The target was Immunity protein 41 from Ruminococcus.

Target sequence: MDIEEAKLILSDNFNVKGNTLIGIMHEYSRFPKVEFWQAYESIECLAKNKIFSRELAEQVSYCYHNFLKGCLYHFAGGDEYSLDDMPDNFDAYIERLEYIQLYFFRGFDKELDDDMFELERYG

Starting sequence of the 63-residue minibinder: SFEDQLEALIDLFIKFKEQGNQKGVDLASRGLDLLFEILEEMGFEDDFDVDEFYDIFMKYKNQ

This is the structural model for those sequences.
């Protein structure tokens, strides 16, 4: 994934387009694993290349916190919001997205090791 | 907006506290902690009172 592709994915997600992580959760009420990893890789791409701006920071934060919000509305129960295909280990997805967001905001000396996570990449 | 993100997570935090659902409380609290840290670290200017949201969060966290 190149930087322009990563920026487009995050921008489309911020604008709630129907082929994105947040767009699918909002529009179709489904947990979209493919689009989760697209968003994850987009943030990872920016972090690896040390690409940062206020606009990108807002889009990355929007991605994490709206993903978290959607998962938690489902987990809280009630009739207001429910996601199809919700994995039992959704908190492991939250952890993945949390760490890649921190990598983007704070930087690390080296890339995150996939072996540090319970959730395997593309799981 | 950051204000919308704070509102939603605080509402969820309170809802989980009322339910007695500690896992929900912990997840919402973690998201709030990170959002407050990002807002402070980045110096993002918004037209809302971040300190008011933080006071509400801390009030419920200590109950």
């Amino acid at each position: 994934m190149d930087i322009e592709e990563a920026k487009l994915i995050l921008s489309d997600n911020f604008n709630v387009k129907g082929n994105t992580l947040i767009g699918i959760m909002h529009e179709y009420s489904r947990f979209p694993k493919v689009e989760f990893w697209q968003a994850y890789e987009s943030i990872e791409c920016l972090a690896k290349n040390k690409i940062f701006s206020r606009e990108l920071a807002e889009q990355v934060s929007y991605c994490y916190h709206n993903f978290l919000k959607g998962c938690l509305y489902h987990f809280a129960g009630g009739d207001e919001y429910s996601l199809d295909d919700m994995p039992d280990n959704f908190d492991a997805y939250i952890e993945r997205l949390e760490y890649i967001q921190l990598y983007f905001f704070r930087g690390f000396d080296k890339e995150l090791d996939d072996d540090m996570f319970e959730l395997e990449r593309y799981g | 907006s950051f204000e919308d993100q704070l509102e939603a997570l605080i509402d969820l935090f309170i809802k989980f506290k009322e339910q007695g659902n500690q896992k929900g409380v912990d997840l919402a609290s973690r998201g709030l902690d990170l959002l407050f840290e990002i807002l402070e670290e980045m110096g993002f200017e918004d037209d809302f009172d971040v300190d008011e949201f933080y006071d509400i969060f801390m009030k419920y966290k200590n109950q």

All structures and binding effects described here were computed rather than measured.

The first variant combined Lys23Ile and Leu34Gln, and the predicted outcome was a large loss of affinity. Both positions lay in helix 2 of the binder. Ile23 still rested against target Phe75 but could not form the lysine's salt bridge with Asp91. Gln34 gave up the leucine's contact with target Leu102 and made hydrogen bonds to Glu98 and Gln101. These bonds apparently did not repay the lost charge pairing and nonpolar contact. The starting design remained the template, the best design so far and the basis for the next variant.

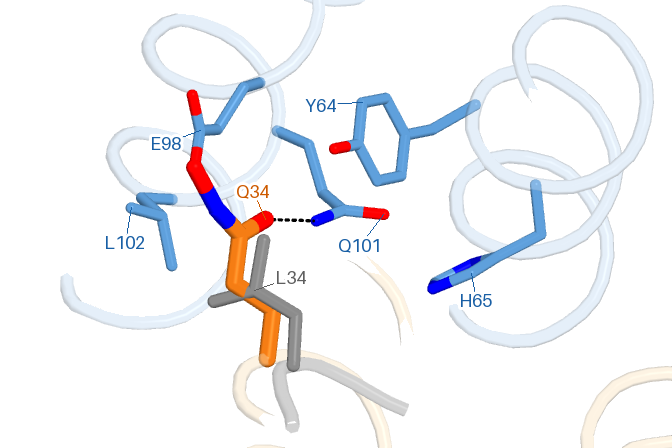
Leu34Gln is shown with the old side chain in gray, the new one in orange, and target Tyr64, His65, Glu98, Gln101 and Leu102 in blue. Only one of the repeated predictions is pictured each time, with dashes for its possible hydrogen bonds; a bond that most other predictions lack is treated as absent in the text.

With Lys23Met and Ile38Val swapped in, the design was predicted to bind far more weakly than the template. Met23 lay against target Phe75 and Phe90, but the salt bridge with Asp91 was again absent. Val38, further along helix 2, preserved the contact with target Phe105. The missing charge at position 23 was therefore the likelier cause, although neither replacement was tested alone. Both were discarded.

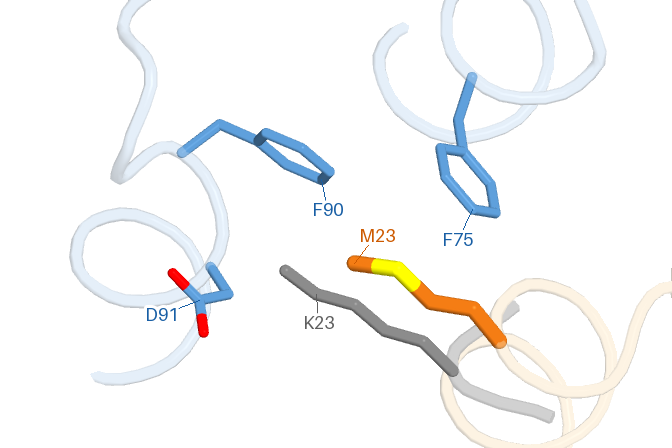
Lys23Met is shown with target Phe75, Phe90 and Asp91.

Phe2Tyr and Ile38Val together raised predicted binding relative to the template. In helix 1, Tyr2 only grazed target Glu58 and Ser61, against which the phenylalanine had packed, while Val38 stayed on target Phe105. These local contacts did not explain the gain. Elsewhere, binder Leu27 reached target Ile94, and backbone hydrogen bonds linked binder Leu35 and Met42 to target His65 and Arg54, suggesting a small resettling of the helices. This variant became the template, and its tolerance of Val38 further implicated Lys23Met in the preceding loss.

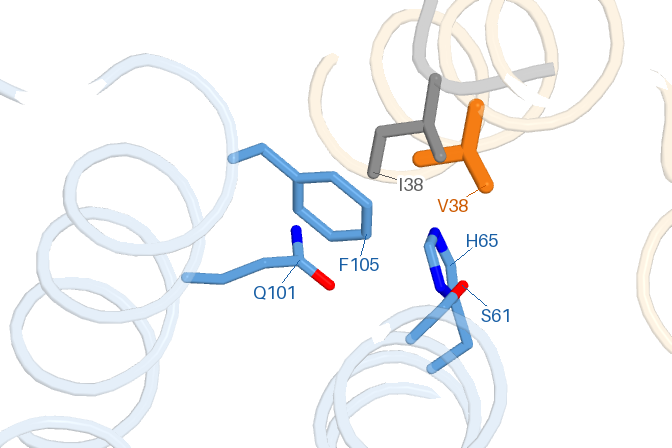
Ile38Val is shown with target Ser61, His65, Gln101 and Phe105.

For Val38Ser with Met42Ser, computed affinity went down. Met42, at the end of binder helix 2, had contacted target Phe52, Arg54, Ala57 and Phe105, the last shared with binder Val38. The serines scarcely reached the target, and binder Phe44 also lost contact with target Arg54. Two small polar side chains probably left this largely hydrophobic patch poorly covered, and the template was retained.

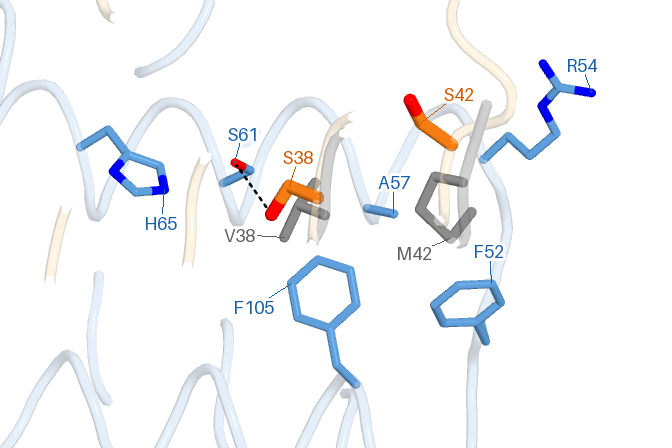
Met42Ser and Val38Ser are shown with target Phe52, Arg54, Ala57 and Phe105.

Introducing Arg30Asn and Val38Met left predicted affinity essentially unchanged. In helix 2, Asn30 replaced the arginine's salt bridge to target Glu98 with a hydrogen bond, while the longer Met38 touched target Ser61 as well as Phe105. Either both replacements were tolerated, or the added packing offset a weaker polar interaction. Neither was carried forward.

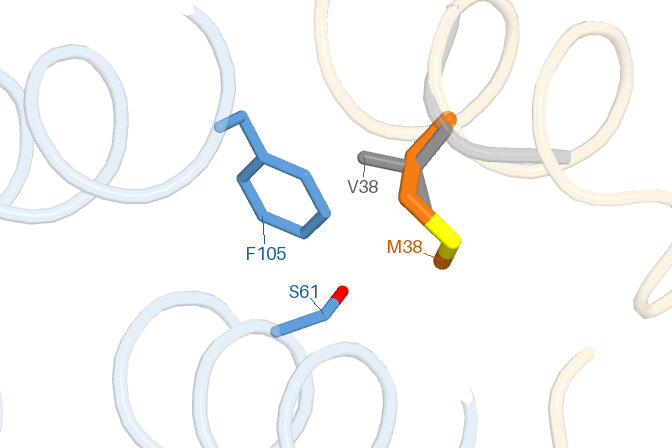
Val38Met is shown with target Ser61 and Phe105.

Leu12Val with Arg30Tyr appeared detrimental to modelled binding. Val12, in helix 1, maintained the leucine's contacts with target Leu72 and Tyr73. Tyr30 lay against target Glu98 without pairing with its charge, and binder Leu34 lost its contacts with target Glu98 and Leu102. An aromatic ring plausibly suited this acidic site less well than arginine or asparagine, though the smaller Val12 may have contributed. The template was kept.

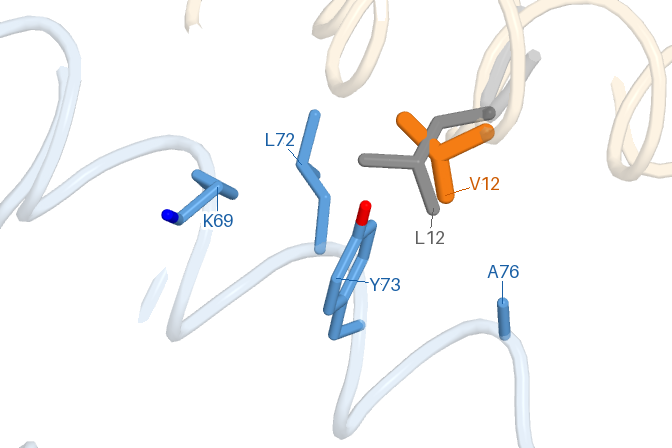
Leu12Val is shown with target Lys69, Leu72, Tyr73 and Ala76.

The next variant carried Gln19Lys and Asp51Glu, and the predicted outcome was no appreciable change in affinity. At the end of helix 1, Lys19 made a hydrogen bond to the backbone of target Ala76, as the glutamine had, consistent with both side chains being donors. Position 51, in binder helix 3, had no persistent contact with the target in either form. Neither replacement was adopted.

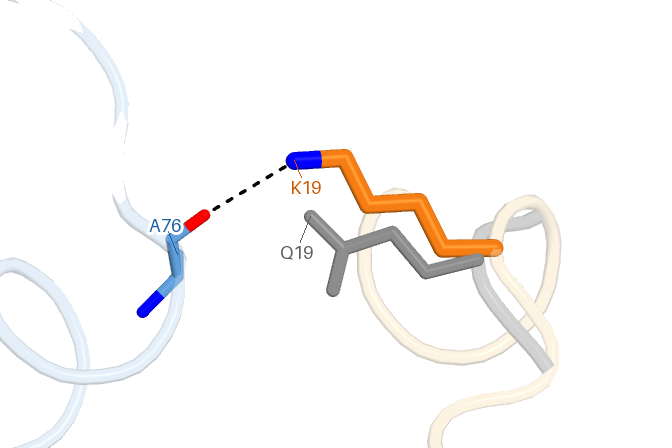
Gln19Lys is shown with target Ala76.

Swapping in Phe16Leu and Leu27Lys produced a design expected to bind far more weakly. Leu16, in helix 1, kept target Leu72 and Ala76 but lost the aromatic contact with Phe75. In helix 2, Leu27 had sat among target Leu72, Phe90, Asp91 and Ile94, whereas the lysine touched only Asp91 and formed no salt bridge. Both replacements thus seemed to erode the same hydrophobic cluster, and both were dropped.

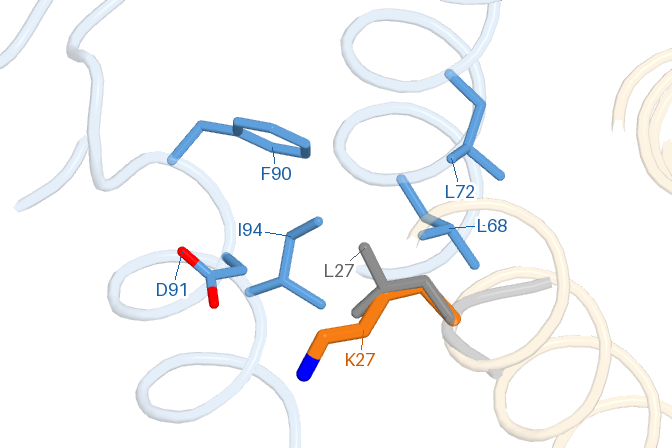
Leu27Lys is shown with target Leu68, Leu72, Phe90, Asp91 and Ile94.

With Tyr2Trp and Leu27Tyr on the binder, predicted binding rose above that of the template. Where Tyr2 had made only glancing contact, the larger Trp2 packed against target Glu58, Ser61 and Tyr62 and hydrogen-bonded to Glu58. Tyr27 retained target Leu72, Asp91 and Ile94, lost Phe90, and added packing and a hydrogen bond with Glu95. Binder Arg30 also gained a salt bridge to target Glu95. Large rings bearing a hydrogen-bond donor appeared to suit these partly acidic surfaces, although the two effects could not be separated. This variant became the template.

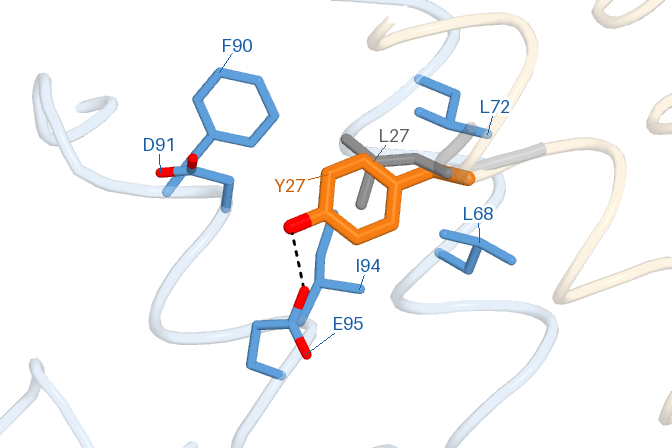
Leu27Tyr is shown with target Leu72, Phe90, Asp91, Ile94 and Glu95.

For Gln19Leu with Arg30Tyr, computed affinity fell sharply. The nonpolar Leu19 could not hydrogen-bond to the backbone of target Ala76 and made no stable contact. Tyr30 packed against target Glu98 and hydrogen-bonded to it, but the arginine's salt bridges with Glu95 and Glu98 were gone. Weakening two polar attachments at once probably accounted for the decline, and the template stood.

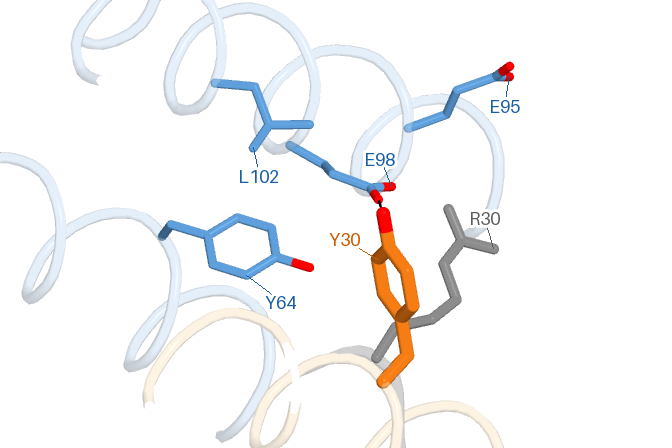
Arg30Tyr is shown with target Tyr64, Glu95, Glu98 and Leu102.

The replacements Glu37Lys and Val38Thr kept predicted affinity about the same. In helix 2, Lys37 put a positive charge near target Arg106, where the glutamate had formed a salt bridge. Binder Glu41, one helical turn away, paired with that arginine instead, which may have compensated. Thr38, similar in shape to valine, remained against target Phe105. The template was unchanged.

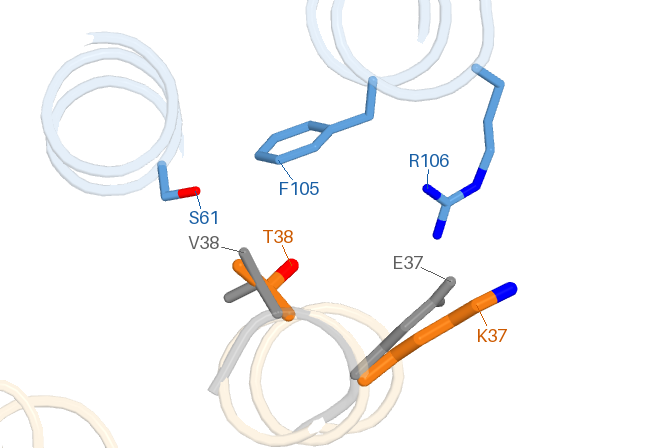
Val38Thr and Glu37Lys are shown with target Ser61, Phe105 and Arg106.

Gln5Leu with Tyr27Phe appeared inconsequential for modelled binding. In helix 1, Leu5 exchanged a hydrogen bond to target Asn66 for packing against His65 and Asn66, while still touching Lys69. Phe27 kept the tyrosine's packing partners without its hydrogen bond to target Glu95. This suggested that the ring mattered more than the hydroxyl, unless the extra packing by helix 1 masked a loss. Neither replacement was retained.

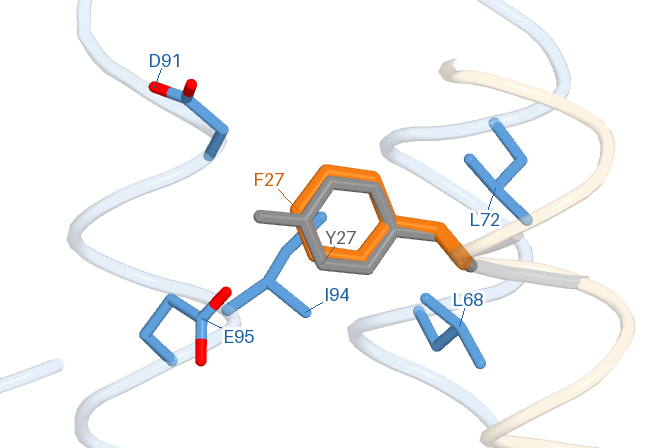
Tyr27Phe is shown with target Leu72, Asp91, Ile94 and Glu95.

Ala8Val and Asn21Arg were then combined, with a predicted outcome of little or no change in affinity. Val8, in helix 1, contacted target Lys69 and Tyr73 just as alanine had. Arg21, in the following loop, added hydrogen bonds to the backbone of target Phe75 and Ala76, but binder Lys15 and Gln19 lost their own contacts with that alanine. The new interactions seemed merely to substitute for existing ones, and the template was kept.

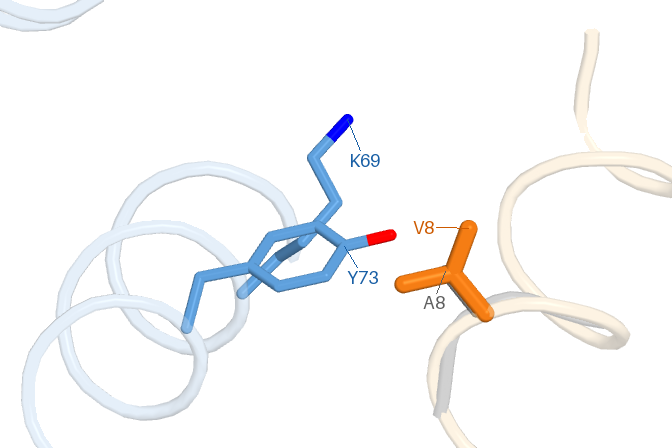
Ala8Val is shown with target Lys69 and Tyr73.

Once Arg30Ile and Gly31Ala were swapped in, the binder ended up far weaker in the predictions. Ile30 lost the salt bridges to target Glu95 and Glu98 and hardly met the surface. The added methyl of neighboring Ala31 touched target Leu68, while binder Leu9 lost contact with that residue. Loss of charge pairing, crowding where helix 2 passed close to the target, or both could have been responsible. The variant was set aside.

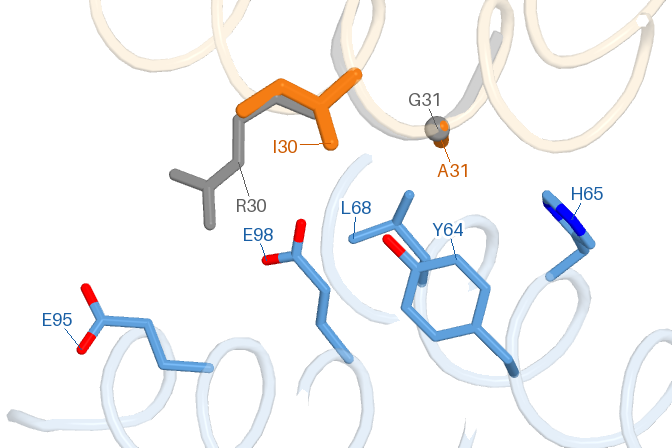
Gly31Ala and Arg30Ile are shown with target Tyr64, His65, Leu68, Glu95 and Glu98.

Phe16Leu and Lys23Arg brought predicted binding far below that of the template. Arg23 preserved both the lysine's contact with target Phe75 and its salt bridge with Asp91, whereas Leu16 again failed to reach target Phe75. Since both variants containing Phe16Leu fared badly, loss of the ring was the more probable cause, though a cost from arginine was not excluded. Neither replacement was carried forward.

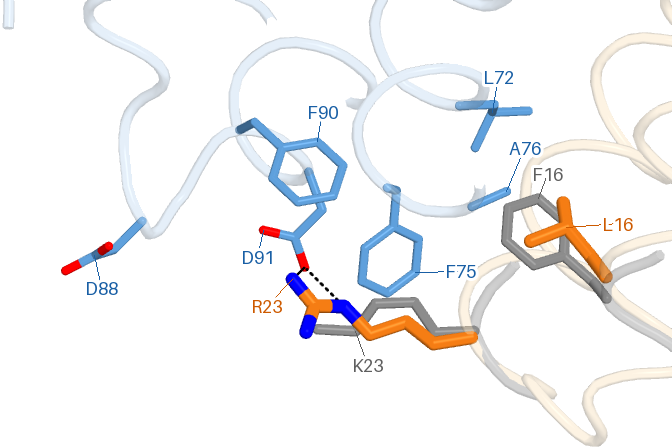
Lys23Arg and Phe16Leu are shown with target Leu72, Phe75, Ala76 and Asp91.

For Leu12Phe with Leu34Ala, computed affinity dropped steeply. Phe12 contacted the same target residues as leucine, Leu72 and Tyr73. Ala34 only brushed target Tyr64 and Gln101, where the leucine had packed against Tyr64 and Glu98, and binder Trp2 lost its hydrogen bond to target Glu58 and its contact with Tyr62. A gap at position 34 was a plausible cause, although extra bulk at position 12 may also have shifted helix 1. The template was retained.

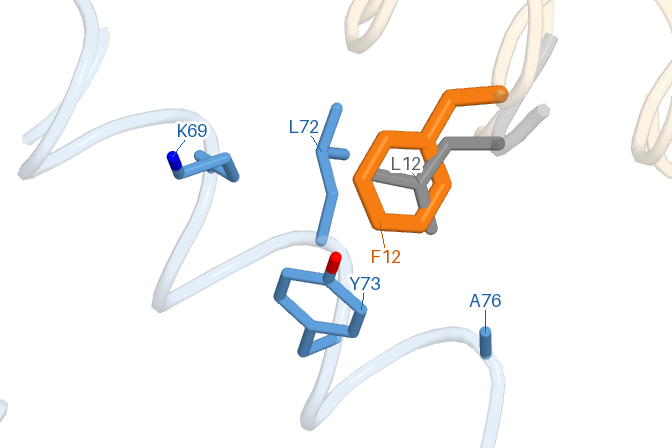
Leu12Phe is shown with target Lys69, Leu72, Tyr73 and Ala76.

The best design overall therefore differed from the start by Phe2Trp, Leu27Tyr and Ile38Val. It was predicted to bind far better than the starting design, and its interface was modelled with confidence.

Final sequence: SWEDQLEALIDLFIKFKEQGNQKGVDYASRGLDLLFEVLEEMGFEDDFDVDEFYDIFMKYKNQ

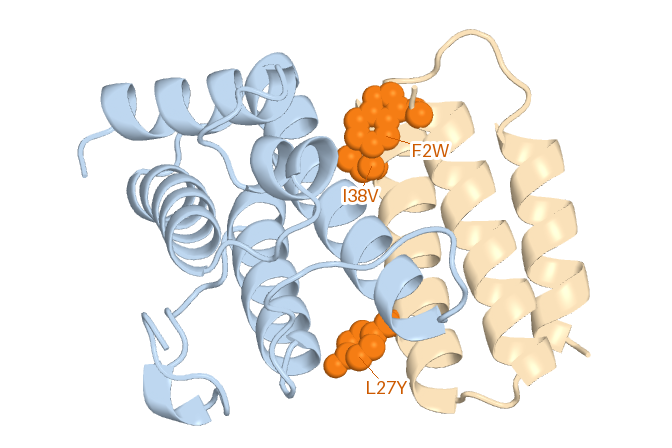
The final complex is shown with the target in pale blue, the binder in pale orange, and side chains that differ from the start as orange spheres.

Taken together, the predictions favored an interface carried by binder helices 1 and 2, although paired replacements left each positional preference an inference. Aromatic side chains were favored at three binder sites: Trp2 against target Glu58, Ser61 and Tyr62, Phe16 against target Leu72 and Phe75, and tyrosine or phenylalanine at position 27 against target Leu72 and Ile94. Binder Leu12, Leu34 and Met42 supplied further nonpolar packing, and position 38 accommodated valine, methionine or threonine beside target Phe105. The favored polar contacts joined binder Lys23 to target Asp91, binder Arg30 to target Glu95 and Glu98, and a donor such as binder Gln19 to the backbone of target Ala76. Asparagine was tolerated at position 30 alongside Met38.

The predictions disfavored binders with leucine at position 16, a nonpolar residue at 23, lysine at 27, tyrosine or isoleucine at 30, alanine or glutamine at 34, or serines at both 38 and 42.